Biochemist: The target is an integrase core domain protein from the Parcubacteria group.

Target sequence: MGELIEIDIKYVPKRIKAARYYQFTAIDCQSRWRYLEAYDSKSSTSAMEFLRTLAAKTKFRIRAIKTDNDSSFTNRYTGYFKSSDPSRPRLHAFDKLCEKMRIKHYLIDPGKPAQNGRVERSHRSDQETFYDEVDFRTFEELQLKLRLWNMYYNDLEHCGLKGRTPNEVLGL

Starting minibinder: MKRIKLDKFDRKFLKKLLKMKNIPVEEVNVDANDEETQEIFEEVREGVDEDLSFSEIAERVKKRYKRR

Predicted starting complex, target first:
């Protein structure tokens, strides 16, 4: 566990008073353990805060993280401070935080979202099992409901774990 | 106090919590959103605010059925 964490962003499918919200999702590839948090922006600031909170919540050392090429995570291919030479990217604040925490930050190849497939498949569960059933009218309600869903998910039996839950695989 | 409206996910969450600790469903009518259900949901919210695990919250709920 902690050998590879996939991280991605899902748009919260319902606006709250016309505002769009974002779900940051981490999934541990071995155990399928997840950490979820809602943010009011899709930004490098939100990504850094998510990583800090994730690191505080895990009971294991995070060795590597994989993300897509969104500007929340990298300057290499997109974003305001994109480098003109991809072999010499301007150092992104998320990368600086990963270096400080001794975490390897891997990027998927551009246009190949299947390389982050565990977190992408987990978002299908979010839609079908959570967002289709939950009501929320404020950001605070969204945050509470998402924490309840996170607890529920980590104690949910999975076919891919031979009927075990993520918490059972981690010994929690 | 005002009655908290429970959505479909809230009810699913509470049923899983109660099953986890073998709490008798006849004493808690989640689908009717009875007074006991309201009290349990408030305890869940408090546990979330305290950063408790699902198991720790379930244990607190179970203690409501111990002899007082």

All structures and changes in binding here are computed predictions, not laboratory measurements.

The first candidate carries F9Y/K16R/I57V in the binder. What happens?

Structural biologist: Binder F9 nestles among target F130, E133, V134, L148, W149 and Y152. K16 meets target Y152 and D155, and I57 meets M151. The modelled interface deteriorates sharply. Y9 keeps only V134, and R16 loses D155. The added hydroxyl may suit this largely hydrophobic pocket poorly.

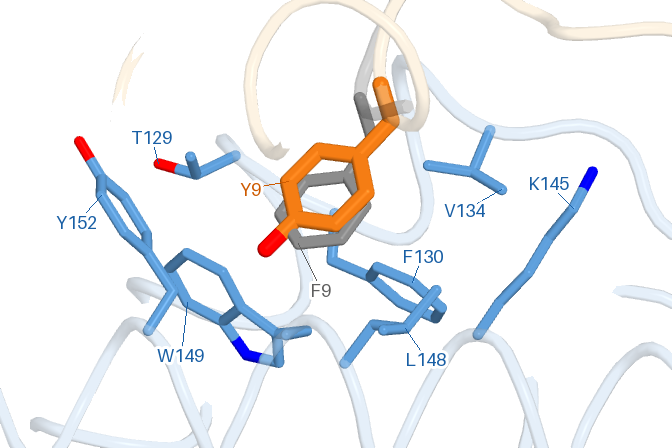
F9Y near target F130, V134, L148 and Y152, with the old side chain gray, the new one orange and target residues blue. Only one of the repeated predictions is pictured each time, with dashes for its possible hydrogen bonds; the discussion ignores those that don't recur across predictions.

Biochemist: What about D7S/K16H?

Structural biologist: D7, in a binder loop, touches target V134 and pairs with K145, but lies near the like-charged D135. K16 hydrogen-bonds to D155's backbone. This candidate outperforms in silico and becomes the current lead. Binder S7, K8 and F9 now hydrogen-bond to target E133's backbone, and H16 bonds to D155. Removing the repulsion may let the loop settle, though either substitution could be responsible.

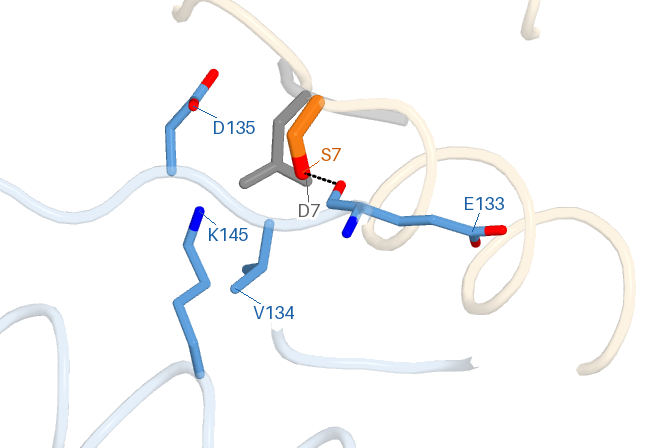
D7S with target E133, V134, D135 and K145.

Biochemist: And N22G/R45I/D51G on that background?

Structural biologist: N22 has no steady partner, R45 leans on target L144, and D51 forms salt bridges with target K57 and R147. The set is predicted to be tolerated, with no real gain, so the current lead stays. I45 still meets L144, while G51 loses the bridges, which seem dispensable here.

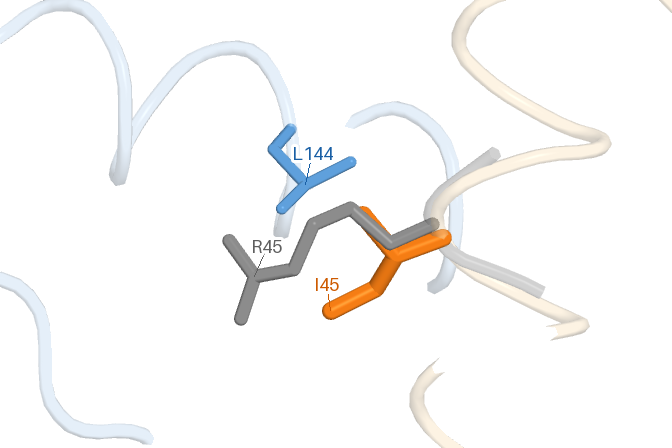
R45I beside target L144.

Biochemist: How does F9M/D10Y fare?

Structural biologist: In the binder's first helix, F9 fills the pocket and D10 pairs with target K145. The candidate is far less likely to bind, by the model, and has no reliable placement. Losing the flat ring, the charge pair or both could explain that.

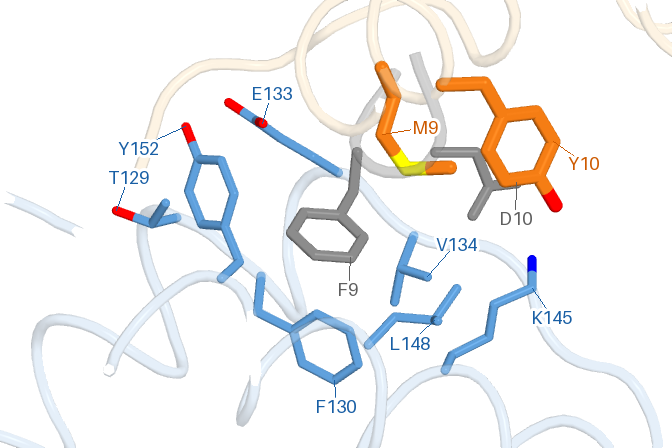
F9M/D10Y laid onto the earlier pose, near target F130, K145 and Y152.

Biochemist: What does S7G/F9L do?

Structural biologist: S7 contacts target E133 and V134, beside F9's pocket. The pair is predicted to be severely damaging, leaving the binder's position uncertain. Leucine is hydrophobic but may not fill the space as a ring does, and glycine could loosen the loop.

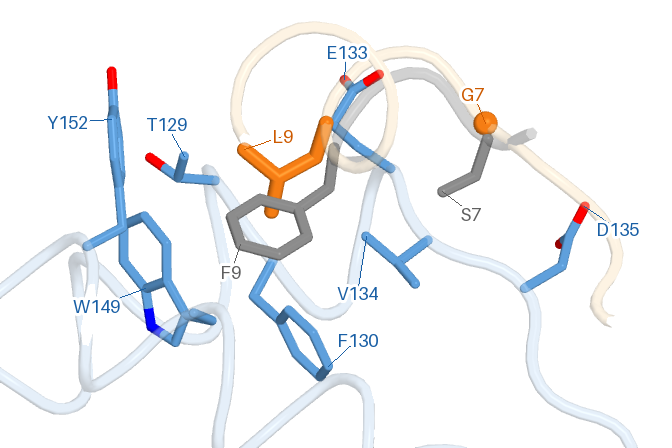
S7G/F9L near target F130, E133, V134 and W149.

Biochemist: Next is F9K/F54T.

Structural biologist: Besides F9 in its pocket, this replaces F54, which rests against target M151 and D155 from the third helix. It underperforms badly in silico, with no dependable docking. Burying lysine's charge would probably be costly, and threonine offers M151 less surface.

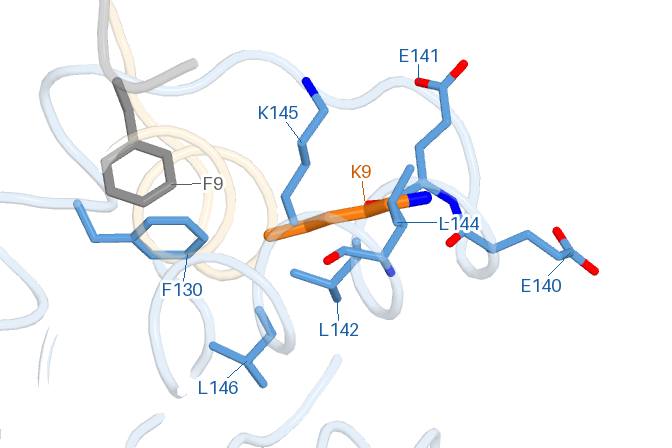
F9K laid onto the earlier pose, with target F130, L144 and K145.

Biochemist: And K8R/F9Y?

Structural biologist: K8 forms a salt bridge with target E133, and both old residues bond to its backbone. These substitutions are predicted to destabilize the complex greatly. The binder shifts, R8 has no steady partner, and Y9 lies against target D135 instead. Both tyrosine candidates lose most pocket contacts, suggesting that aromaticity is not enough.

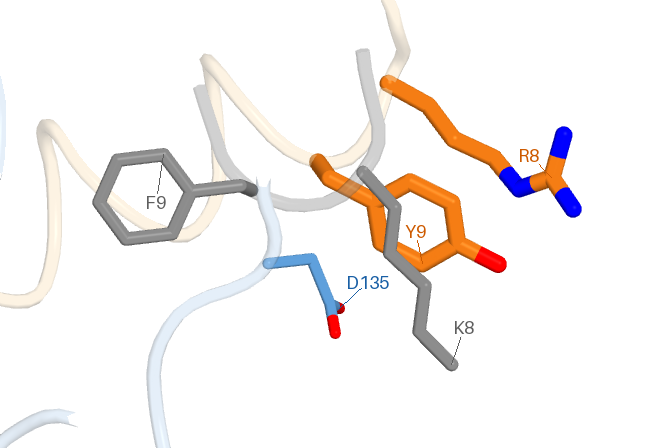
K8R/F9Y near target D135, with the old binder laid onto the new pose.

Biochemist: What comes of L17I/L52S/A58P?

Structural biologist: L17 and A58 have no steady target contacts, and L52 only grazes target R147 and M151. The candidate is much less likely to bind, by the model, and finds no convincing position. Contacts explain little here, but proline may disrupt the binder's third helix.

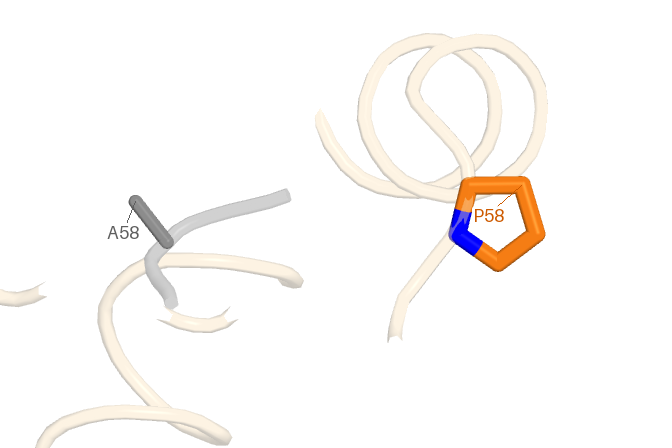
A58P laid onto the earlier pose, with no target residue close enough to draw.

Biochemist: How about F9N/F54R?

Structural biologist: The old rings occupy the target's pocket and cover its M151. Replacing them is predicted to be highly damaging, and no trustworthy arrangement emerges. Polar and charged groups are probably poor partners for these nonpolar surfaces.

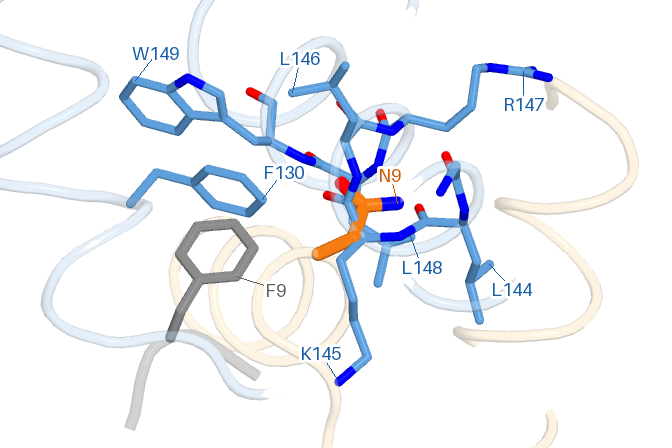
F9N laid onto the earlier pose, with target F130, L148 and W149.

Biochemist: And F9S/F54G?

Structural biologist: The same rings are involved, F9 by target W149 and F54 by M151. The modelled interface deteriorates drastically, with no settled binding mode. Such small replacements presumably leave both patches uncovered.

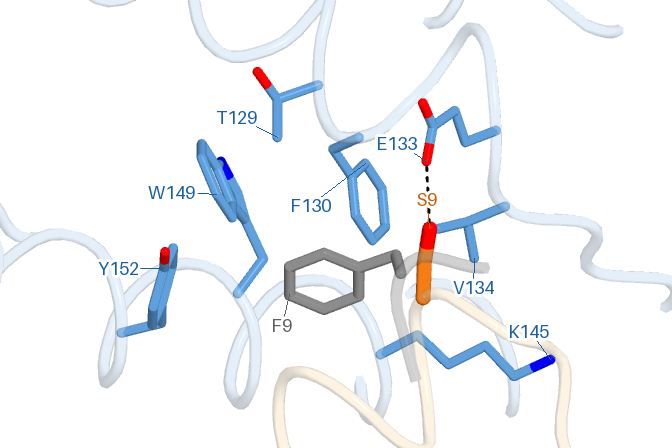
F9S with target F130, V134, W149 and Y152.

Biochemist: What happens with S7K/R45I/V48F?

Structural biologist: S7 bonds to target E133's backbone. On the second helix, R45 and V48 meet target L144, and V48 also meets R147. This candidate underperforms heavily in silico. The binder moves, K7 lies against target D135, and F48 keeps only R147. Since R45I appeared in a tolerated set, the bulk of F48 or the lost serine bond is the likelier cause.

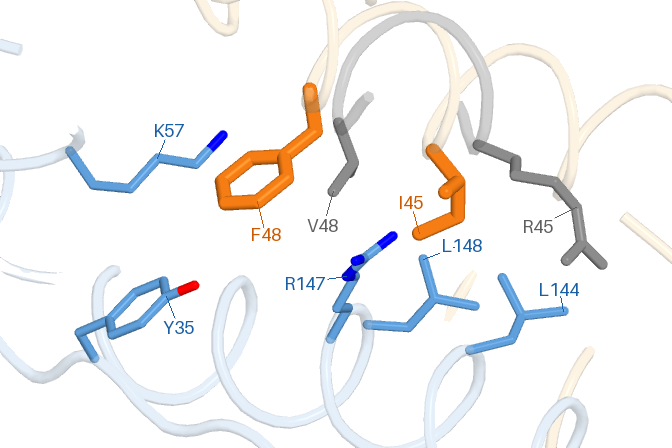
V48F/R45I near target L144, R147 and L148, with the old binder laid onto the new pose.

Biochemist: What of R45M/L52N/F54V?

Structural biologist: R45 touches target L144, L52 skims R147 and M151, and F54 covers M151 and D155. The combination is predicted to destabilize the complex. M45 reaches target L144, K145 and L148, but V54 loses D155 and binder V48 loses L144. Valine may be too short, or N52 may disturb the binder's loop.

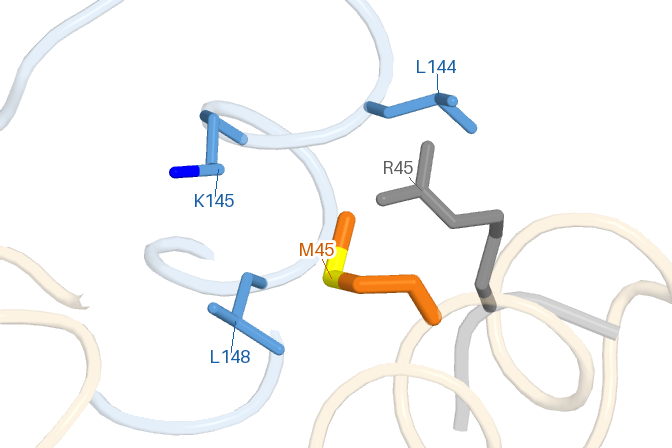
R45M with target L144, K145 and L148.

Biochemist: And L17V/E36L/F54L?

Structural biologist: Of these, only F54 steadily touches the target, at M151 and D155. The candidate is more likely to bind, by the model, and becomes the current lead. L54 keeps both contacts, so a ring seems unnecessary there. V17 and L36 make no steady contacts, and the interface doesn't reveal which substitution helps.

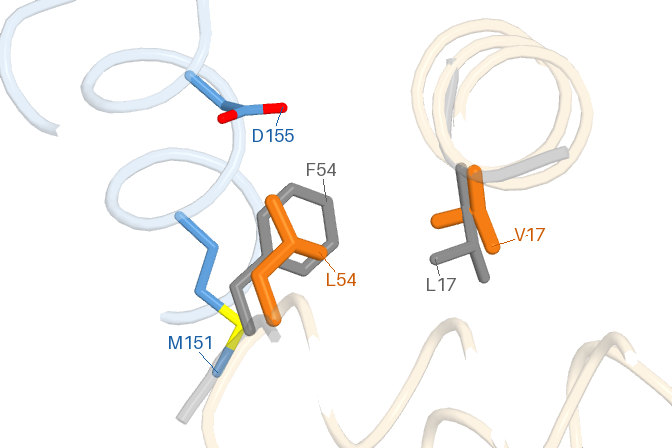
F54L/L17V, with target M151 and D155.

Biochemist: From there, what does M20K/R45I/D51G do?

Structural biologist: M20 brushes target D155, R45 meets L144, and D51 bridges to K57 and R147. The set is predicted to be damaging. K20 gains a salt bridge with D155 and I45 adds L148, but D51's bridges vanish and binder I57 leaves target M151. R45I and D51G were tolerated together earlier, so the cause is unclear.

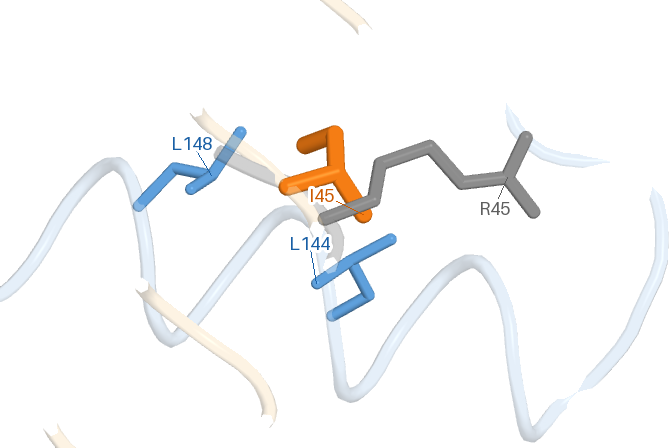
R45I with target L144 and L148.

Biochemist: How does M20K/V48T/D49E compare?

Structural biologist: M20 lies at the edge of target D155, V48 contacts L144 and R147, and D49 has no steady partner. The candidate performs about level in silico and is not kept. K20 again pairs with D155, T48 adds target L148 and M151, and E49 grazes L144 and R147. Extra contacts need not mean better predicted binding.

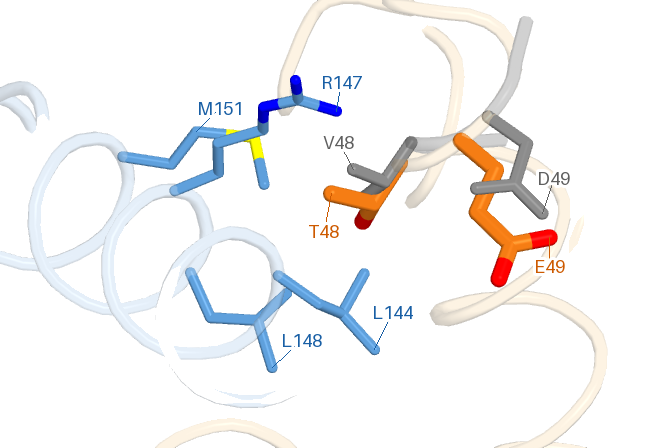
V48T/D49E with target L144, R147, L148 and M151.

Biochemist: What about F9L/F13Y?

Structural biologist: F13 sits one helical turn from the pocket residue F9, against target L148, M151 and Y152. The pair is predicted to destabilize the complex severely, and the docking becomes unreliable. Leucine may underfill the pocket, while tyrosine brings a hydroxyl to a mostly nonpolar patch.

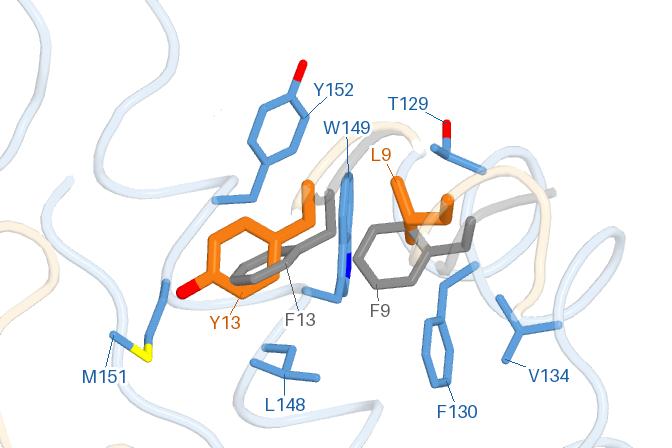
F9L/F13Y with target F130, L148, M151 and Y152.

Biochemist: And D10Y/K12M/F13L?

Structural biologist: D10 pairs with target K145, K12 pairs with E133, and F13 covers the patch around L148. Binding is far less likely, by the model, which cannot place the binder with confidence. The charge pairs and the ring go together, so any of them might matter.

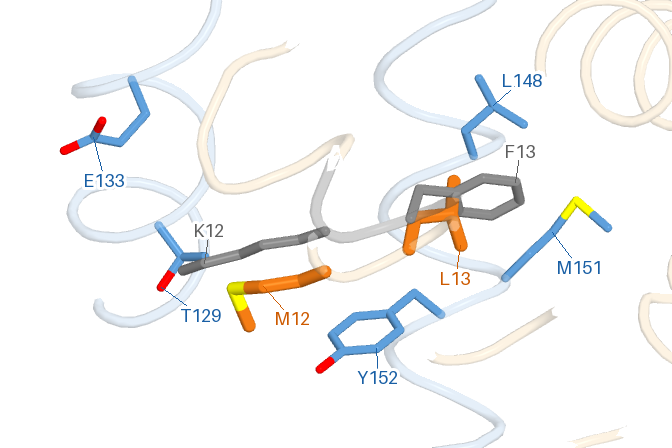
F13L/K12M with target E133, L148, M151 and Y152.

Biochemist: What does V48T/S55D give?

Structural biologist: V48 lies against target L144 and R147, while S55 has no steady contact. The modelled interface holds about steady, and the current lead stays. T48 keeps those partners and adds L148, probably because threonine resembles valine in shape. D55 gains no partner.

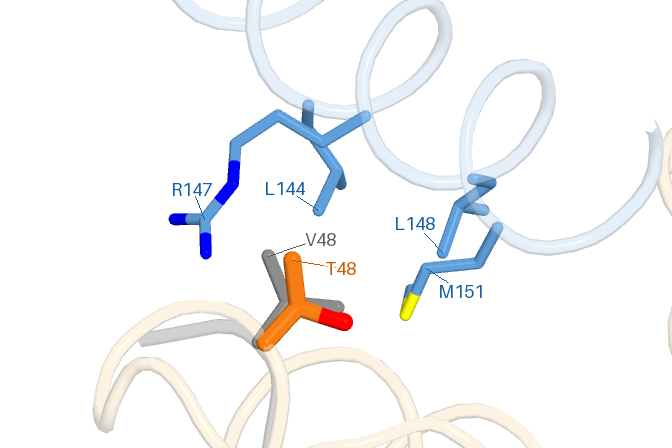
V48T with target L144, R147, L148 and M151.

Biochemist: And R45I/V48T?

Structural biologist: Both old residues touch target L144, and V48 also touches R147. The pair is predicted to be tolerated, without advantage, and is not carried forward. I45 retains L144 and T48 again adds L148, suggesting that this contact doesn't need arginine's charge.

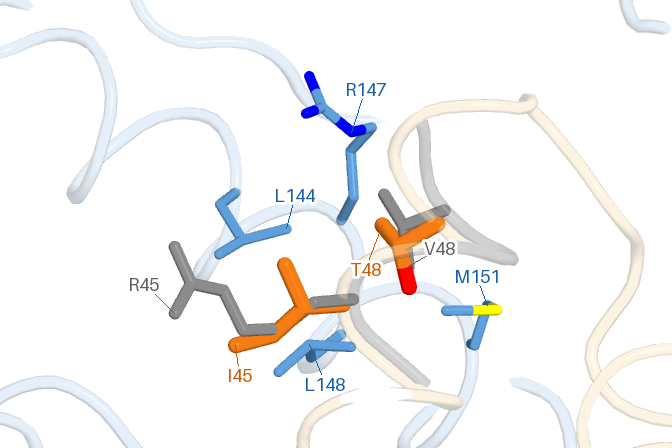
V48T/R45I with target L144, R147, L148 and M151.

Biochemist: Which design is best overall?

Structural biologist: The one carrying D7S/K16H/L17V/E36L/F54L, which outperforms the start in silico and has a confidently predicted interface.

Final sequence: MKRIKLSKFDRKFLKHVLKMKNIPVEEVNVDANDELTQEIFEEVREGVDEDLSLSEIAERVKKRYKRR

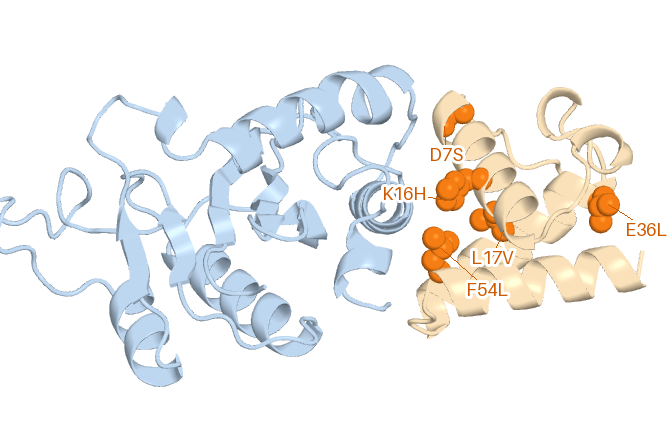
The whole final complex, with the target pale blue, the binder pale orange and the side chains that differ from the start as orange spheres.

Biochemist: So what does this target want from a binder?

Structural biologist: The predictions favor phenylalanine at binder position 9, in the pocket lined by target F130, V134, L148, W149 and Y152, and another at 13, against L148, M151 and Y152. Every candidate replacing either fares far worse in silico, though each also carries other substitutions.

Around them, the favored design has a small, uncharged serine at 7 bonding to target E133's backbone, lysines at 8 and 12 pairing with E133, aspartate at 10 facing K145, and histidine at 16 bonding to D155. Target M151 takes hydrophobic partners, leucine at 54 and isoleucine at 57. Near target L144, position 45 accepts arginine or isoleucine, and 48 a compact valine or threonine.

The predictions argue against other side chains at 9 and, more tentatively, against negative charge beside target D135, bulk at 48, small or polar residues at 54, and proline in the third helix.